# Minibinder substitutions against an MPN domain-containing protein

An arginine projects from a helix on the target, an MPN domain-containing protein from Alphaproteobacteria, placing a positive charge beside a largely nonpolar patch. A 71-residue minibinder was designed against this surface. All structures and binding outcomes described here were computed, not measured.

Target sequence: MHRPILSSWTALLDYCRSVMQFEKHEQFRVLFLDRKNRLIADEVLGKGTIDRAPVYPREIIKRTLDLGAAAIILTHNHPSGDPTPSRSDIEMTQKIIQAAKAINISVHDHLIIGRNDIVSFKSLGLM

Starting binder sequence: MMSEAELAFLKDIMVLLFYRARKLREAGIKVDEKMMKEIEEAAEKDFERFAKLLKEFAERLIRAIREEKEQ

Backbone model:
Amino acid sequence: MHRPILSSWTALLDYCRSVMQFEKHEQFRVLFLDRKNRLIADEVLGKGTIDRAPVYPREIIKRTLDLGAAAIILTHNHPSGDPTPSRSDIEMTQKIIQAAKAINISVHDHLIIGRNDIVSFKSLGLM
Amino acid sequence: MMSEAELAFLKDIMVLLFYRARKLREAGIKVDEKMMKEIEEAAEKDFERFAKLLKEFAERLIRAIREEKEQ
Repeated sequence: MHRPILSSWTALLDYCRSVMQFEKHEQFRVLFLDRKNRLIADEVLGKGTIDRAPVYPREIIKRTLDLGAAAIILTHNHPSGDPTPSRSDIEMTQKIIQAAKAINISVHDHLIIGRNDIVSFKSLGLM
Repeated sequence: MMSEAELAFLKDIMVLLFYRARKLREAGIKVDEKMMKEIEEAAEKDFERFAKLLKEFAERLIRAIREEKEQ
């Protein structure tokens, strides 16, 4: 597998659109990065709505260790096409950030991919 | 102030880190056994030190795992 360097905002957004924009089921996907922000792995860790099938911080930590990642980017799509963060999205993101701090892993952002737009938690001040 | 839930979570993280460290040791990669013992001791009596050491150990461990994977 070619491992792209996610070196710009545009490159990151284009990657997320390519893998998630037209997904008809909600997926929670984590991009695992090394210290130079090279993409080590791209893994779907949750399928379905966060309320029904939450992604637990322990699972993210386990995969981070297995992969030797230094940073992560959280992504998921809303099949409705509306990228507005839900309360559950916000709460889960906060828990993941706290867990990542415990092992000194950077959470660069959480991106929600809609039909036409991508929303960034950092841009909205949610992180 | 560290809650009971936060401490339980950090102890879970310690278990994951120690398991992965044991795998590196089995593969012949040196791990800091003294630091592992210090972490276990701190988990019982000095929670601020426990969290700090755990974070430092995790960073070193992740670096070692990356180096193992990169020929």

In the starting model, binder helix 1 formed a salt bridge from D12 to that arginine, target R58, while binder F9, I13, L16 and L17 lay against target A99, I61, R58 and L65, respectively. Binder helix 3 ran from target A102–N104 across to target D66–G68. Each trial made a substitution in the current lead, initially the starting design, and was compared with it.

## Trial 1: I29V

I29V left predicted binding essentially unchanged. Binder position 29 lay in a loop, and neither isoleucine nor the smaller valine made lasting contact with the target. The substitution was not kept.

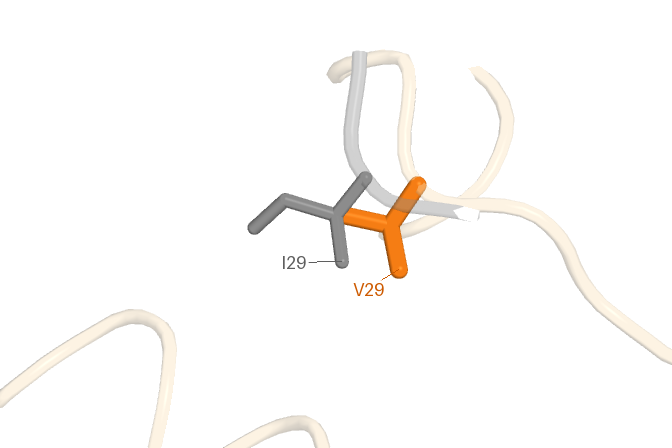
I29V, with no target residue near enough to draw; close-ups show the old side chain in gray, the new one in orange and target residues in blue. Here and below, any dashes link polar atoms that lie close in one sampled model; a bond that most other predictions lack is treated as absent in the text.

## Trial 2: I62K

Introducing I62K severely compromised predicted affinity. Binder I62, on helix 3, had nestled against target L65, G68 and I105, and the lysine variant could not be placed with confidence. A charge in this nonpolar pocket would probably lose its water without gaining a partner, and I62 was retained.

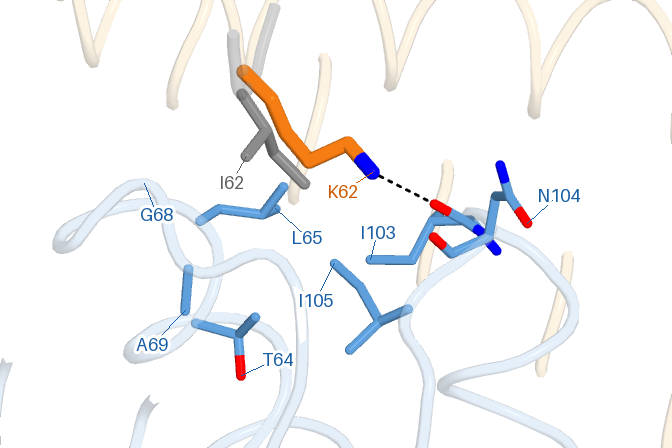
I62K beside target L65, G68, I103 and I105.

## Trial 3: K69P

The predicted effect of K69P was reduced target engagement. Near the end of helix 3, binder K69 had hydrogen-bonded to the backbone of target D66 and rested against target L67. The variant had no reliable binding mode. Proline cannot donate that hydrogen bond and may also have distorted the helix, so lysine stayed.

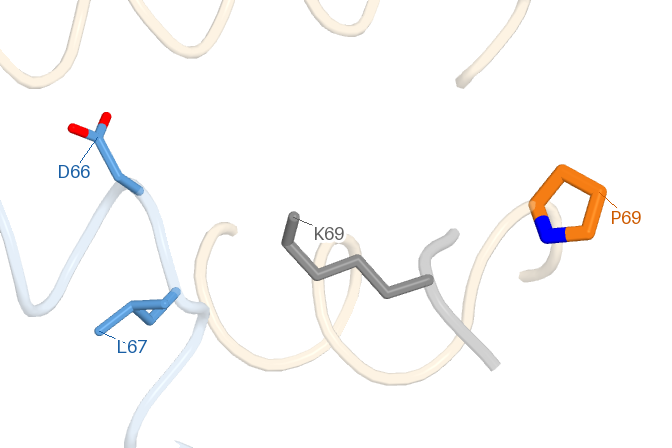
K69P overlaid on the earlier design's pose, with target D66 and L67.

## Trial 4: D12W

The D12W variant was expected to bind far more weakly than the current lead. It removed the helix 1 salt bridge to target R58, and its position on the target became uncertain. Tryptophan can stack with arginine, but here that apparently could not replace a compact, negatively charged partner. D12 was kept.

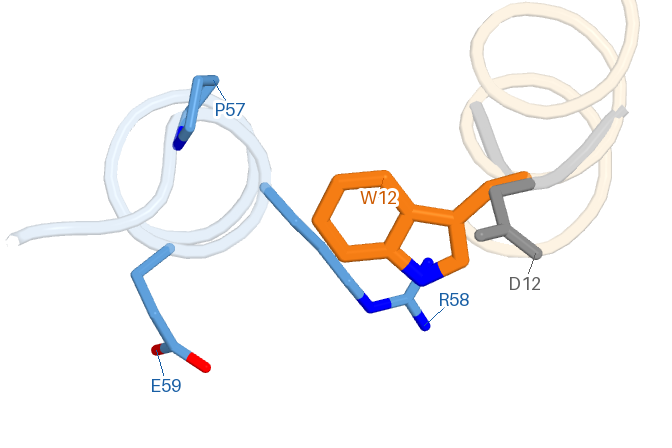
D12W superposed on the earlier pose, near target P57, R58 and E59.

## Trial 5: I65W

Predicted binding by the I65W variant trailed that of the current lead. Binder I65, on helix 3, had sat against target G68, where the lack of a side chain lets a helix approach the backbone closely. No dependable complex emerged with tryptophan, whose large ring may have obstructed that approach. It was discarded.

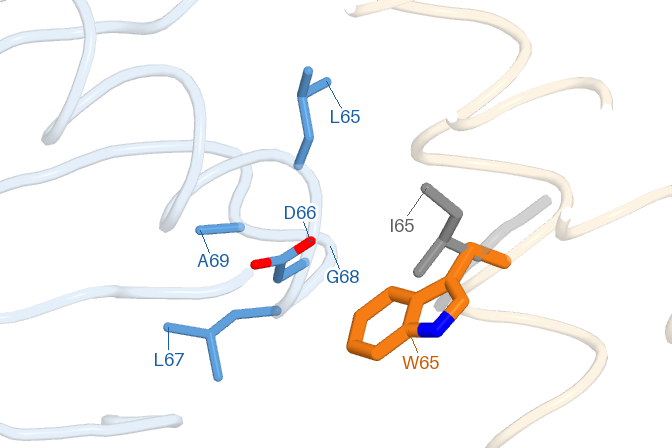
I65W laid onto the earlier pose, alongside target L65 through A69.

## Trial 6: L10A

With L10A, the binder was predicted to hold the target less tightly. Binder L10, on helix 1, had only grazed target A102, yet the alanine variant lacked a convincing pose. So light a contact hardly explains the loss, and leucine may also have supported the binder's own fold. It remained in place.

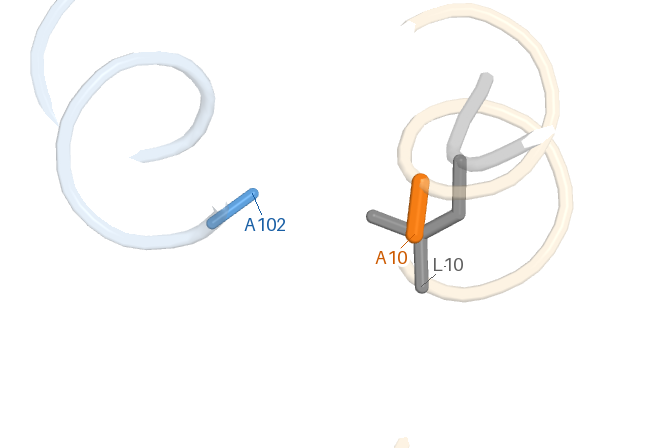
L10A next to target A102.

## Trial 7: K55F

K55F sharply impaired predicted binding. On helix 3, binder K55 had lain against target A102 and N104, whereas the variant's placement was unresolved. Lysine can lend its flexible carbon chain to a surface while keeping its charge in water, something a rigid phenyl ring presumably could not imitate. The substitution was dropped.

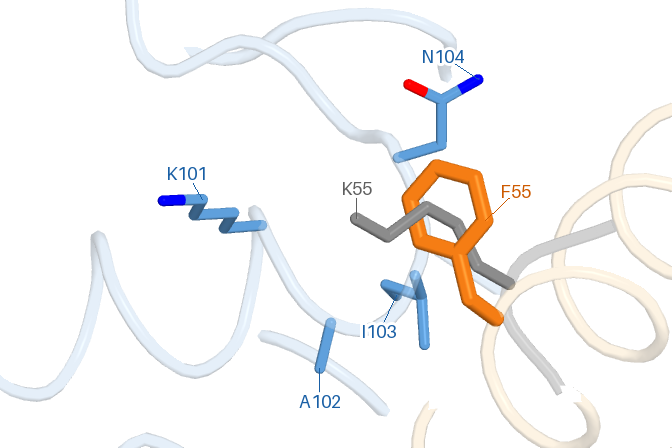
K55F with target K101, A102, I103 and N104.

## Trial 8: D12Y

D12Y gave a much lower predicted affinity. Like tryptophan, tyrosine removed the salt bridge to target R58 and left no trustworthy pose. Its hydroxyl evidently could not stand in for a carboxylate, although both aromatic variants changed size as well as charge. Aspartate stayed.

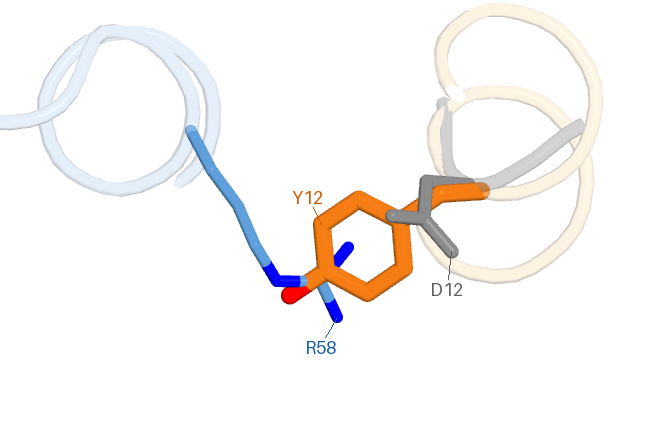
D12Y mapped onto the earlier pose, facing target R58.

## Trial 9: E59R

Modelled target engagement with E59R was comparable to that of the current lead. Binder E59, on helix 3, had hydrogen-bonded to target N104, which arginine merely brushed. A close approach of like charges, binder R63 and target R35, also disappeared. Either these changes offset each other or the hydrogen bond mattered little. E59R was not carried forward.

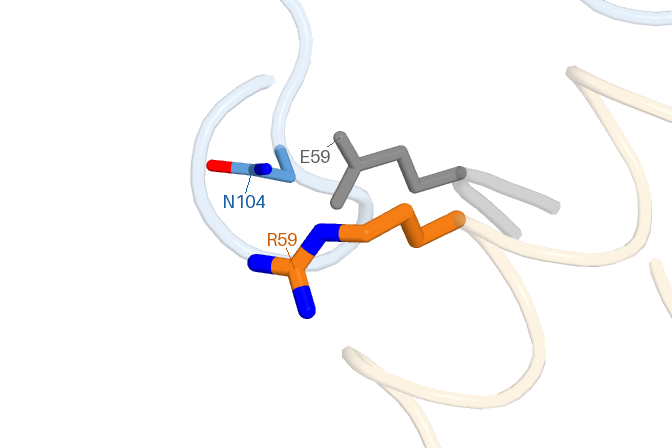
E59R near target N104.

## Trial 10: R63Y

The R63Y variant was expected to bind more strongly than the current lead. Binder R63, on helix 3, had placed its positive charge near R35 in a target loop, and tyrosine instead lay against that arginine. Replacing repulsion with a neutral aromatic surface plausibly accounted for the gain. This variant became the current lead.

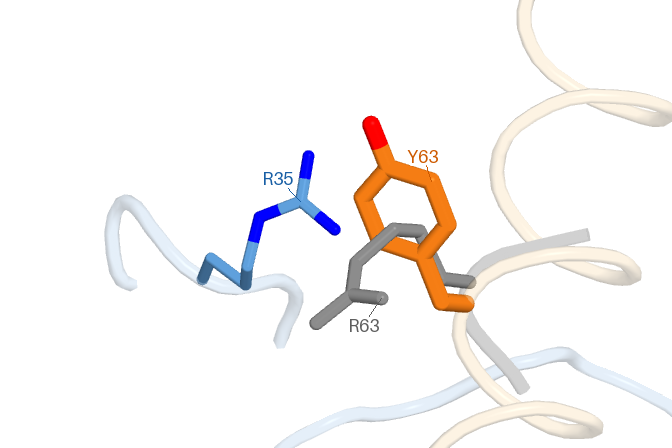
R63Y beside target R35.

## Trial 11: L54V

Predicted binding by the L54V variant surpassed that of the current lead. Binder L54, on helix 3, had made no persistent target contact, and valine only skimmed target A102. That touch is a thin explanation, though the shorter side chain may have let the helices settle differently. The current lead now carried R63Y+L54V.

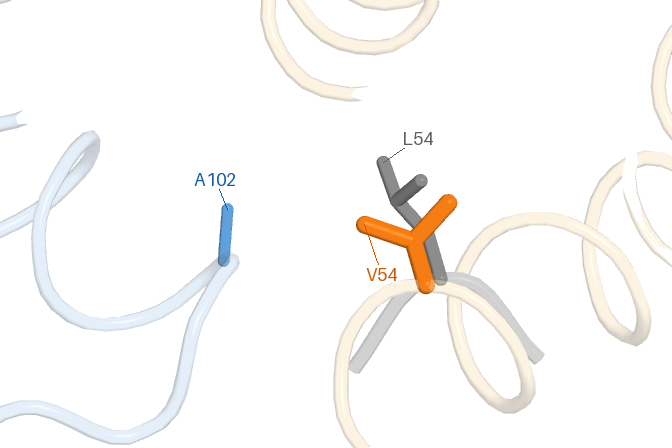
L54V close to target A102.

## Trial 12: L10Y

With L10Y, the binder was predicted to bind far less avidly. Tyrosine pressed against target A102, which leucine had only grazed, and binder K55 also picked up contact with A102. The added contact did not explain the result. Since alanine had also fared poorly, position 10 seemed to need leucine's size and shape, and L10 was retained.

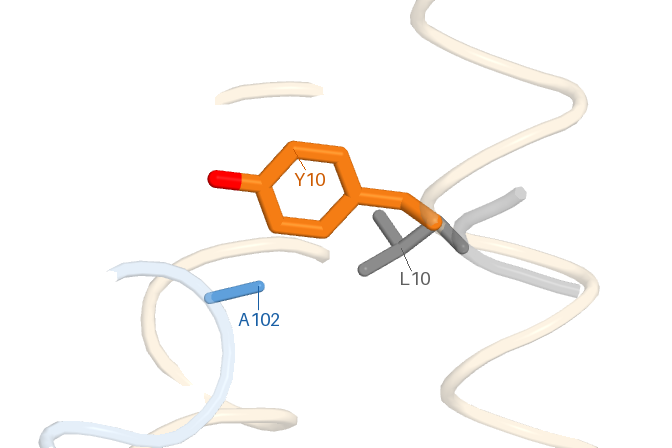
L10Y alongside target A102.

## Trial 13: A58M

A58M greatly weakened predicted binding. Binder A58, on helix 3, had fitted against target I103, and the methionine variant could not be confidently positioned. The methyl group probably filled the available space already, so a longer chain would push the helix away. Alanine stayed.

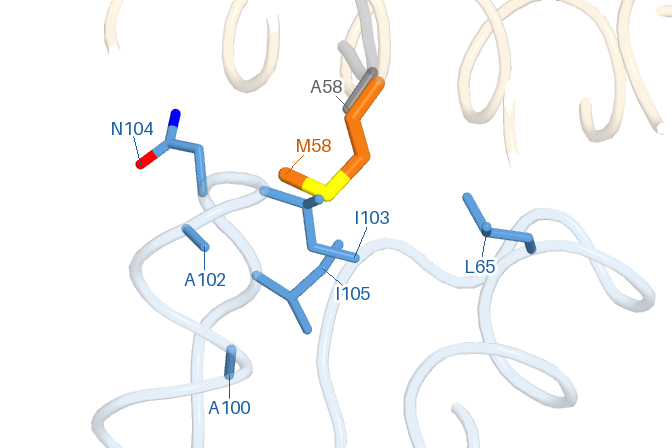
A58M overlaid on the earlier pose, among target L65, A100, A102, I103 and I105.

## Trial 14: R20V

Introducing R20V caused a large fall in predicted affinity. Binder R20, on helix 1, had formed a salt bridge with target D66, and no clear binding mode remained with valine. Short and uncharged, valine could not replace that pairing, which was the likely cause. It was rejected.

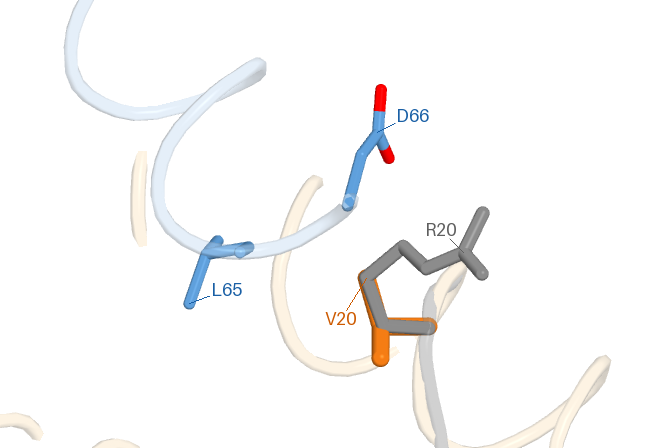
R20V superposed on the earlier pose, with target L65 and D66.

## Trial 15: K55D

K55D strongly reduced predicted target engagement. In the current lead, binder K55 had rested against target N104, while the aspartate variant had no well-defined placement. Aspartate and phenylalanine both lack lysine's long, flexible chain and positive charge, so either feature may have mattered. K55 was kept.

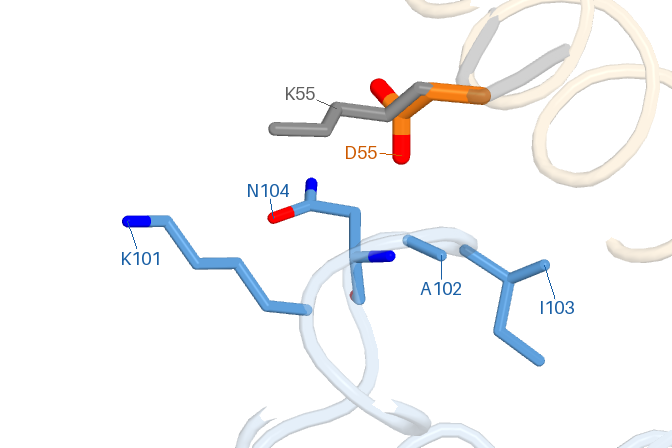
K55D laid onto the earlier pose, near target K101 through N104.

## Trial 16: I65K

The I65K variant was expected to bind much more weakly than the current lead. Where isoleucine had sat against target G68, lysine only flanked target D66, L67 and G68 loosely. Binder R66 lost its contact with target I40 and its hydrogen bond to the target L67 backbone, and binder K69 came away from L67. Although binder L16 gained contact with target I61, the long, charged side chain seemed to unseat the end of helix 3. It was not adopted.

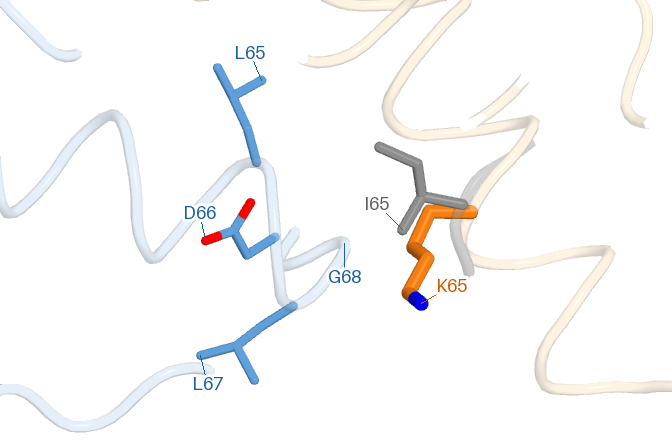
I65K with target L65, D66, L67 and G68.

## Trial 17: I65T

Predicted binding by the I65T variant exceeded that of the current lead. Threonine preserved the contact with target G68, while binder L16 gained contact with target I61 and binder R20 lay more closely against target D66. Unlike tryptophan or lysine, this small, branched side chain may have allowed both helices to sit snugly. The L16 contact had also appeared with I65K, so it was not sufficient alone. I65T was kept.

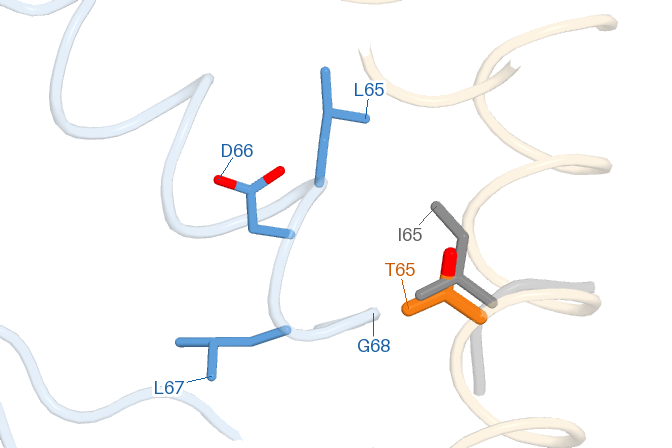
I65T with target L65, D66, L67 and G68.

## The resulting design

The best design carried L54V+R63Y+I65T. It had a confidently modelled interface, and its predicted binding was far better than that of the starting design.

Final binder sequence: MMSEAELAFLKDIMVLLFYRARKLREAGIKVDEKMMKEIEEAAEKDFERFAKLVKEFAERLIYATREEKEQ

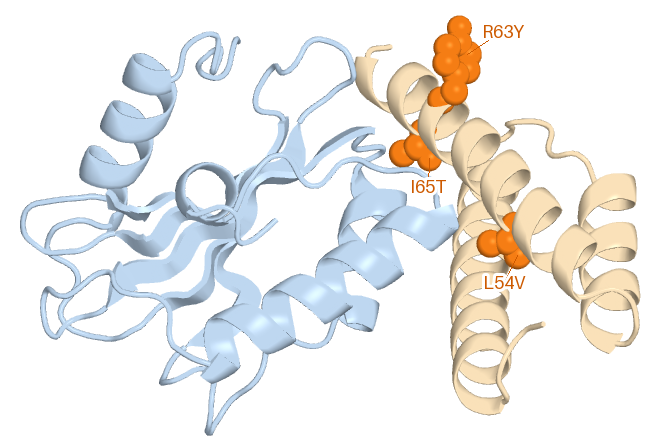
The whole final complex, with the target in pale blue, the binder in pale orange and side chains that differ from the start as orange spheres.

## What the predictions favor at this site

The predictions favor a nonpolar center bordered by complementary charges. Binder I62 covered target L65, G68 and I105, and binder A58 met target I103, suggesting a need for a hydrophobic side chain at 62 and a very small one at 58. Binder F9, I13, L16 and L17 extended this surface but were never varied. Around it, the models favor an acid at binder position 12 for target R58 and arginine at 20 for target D66.

Along helix 3, they favor flexible lysines at 55 and 69 and a compact threonine at 65, opposite target G68. The untested binder R66 anchored this end against target I40 and the L67 backbone. Tyrosine was preferred to arginine at binder position 63, although its contact with target R35 was not evident in the final model. Valine at 54 and leucine at 10 were preferred for reasons the contacts left unclear.

The predictions argue against burying a charge at binder position 62, adding bulk at 58 or 65, placing proline at 69, or giving up either salt bridge for an uncharged side chain. They also suggest avoiding like charges across the interface, such as the untested pairing that remained between binder E70 and target D34.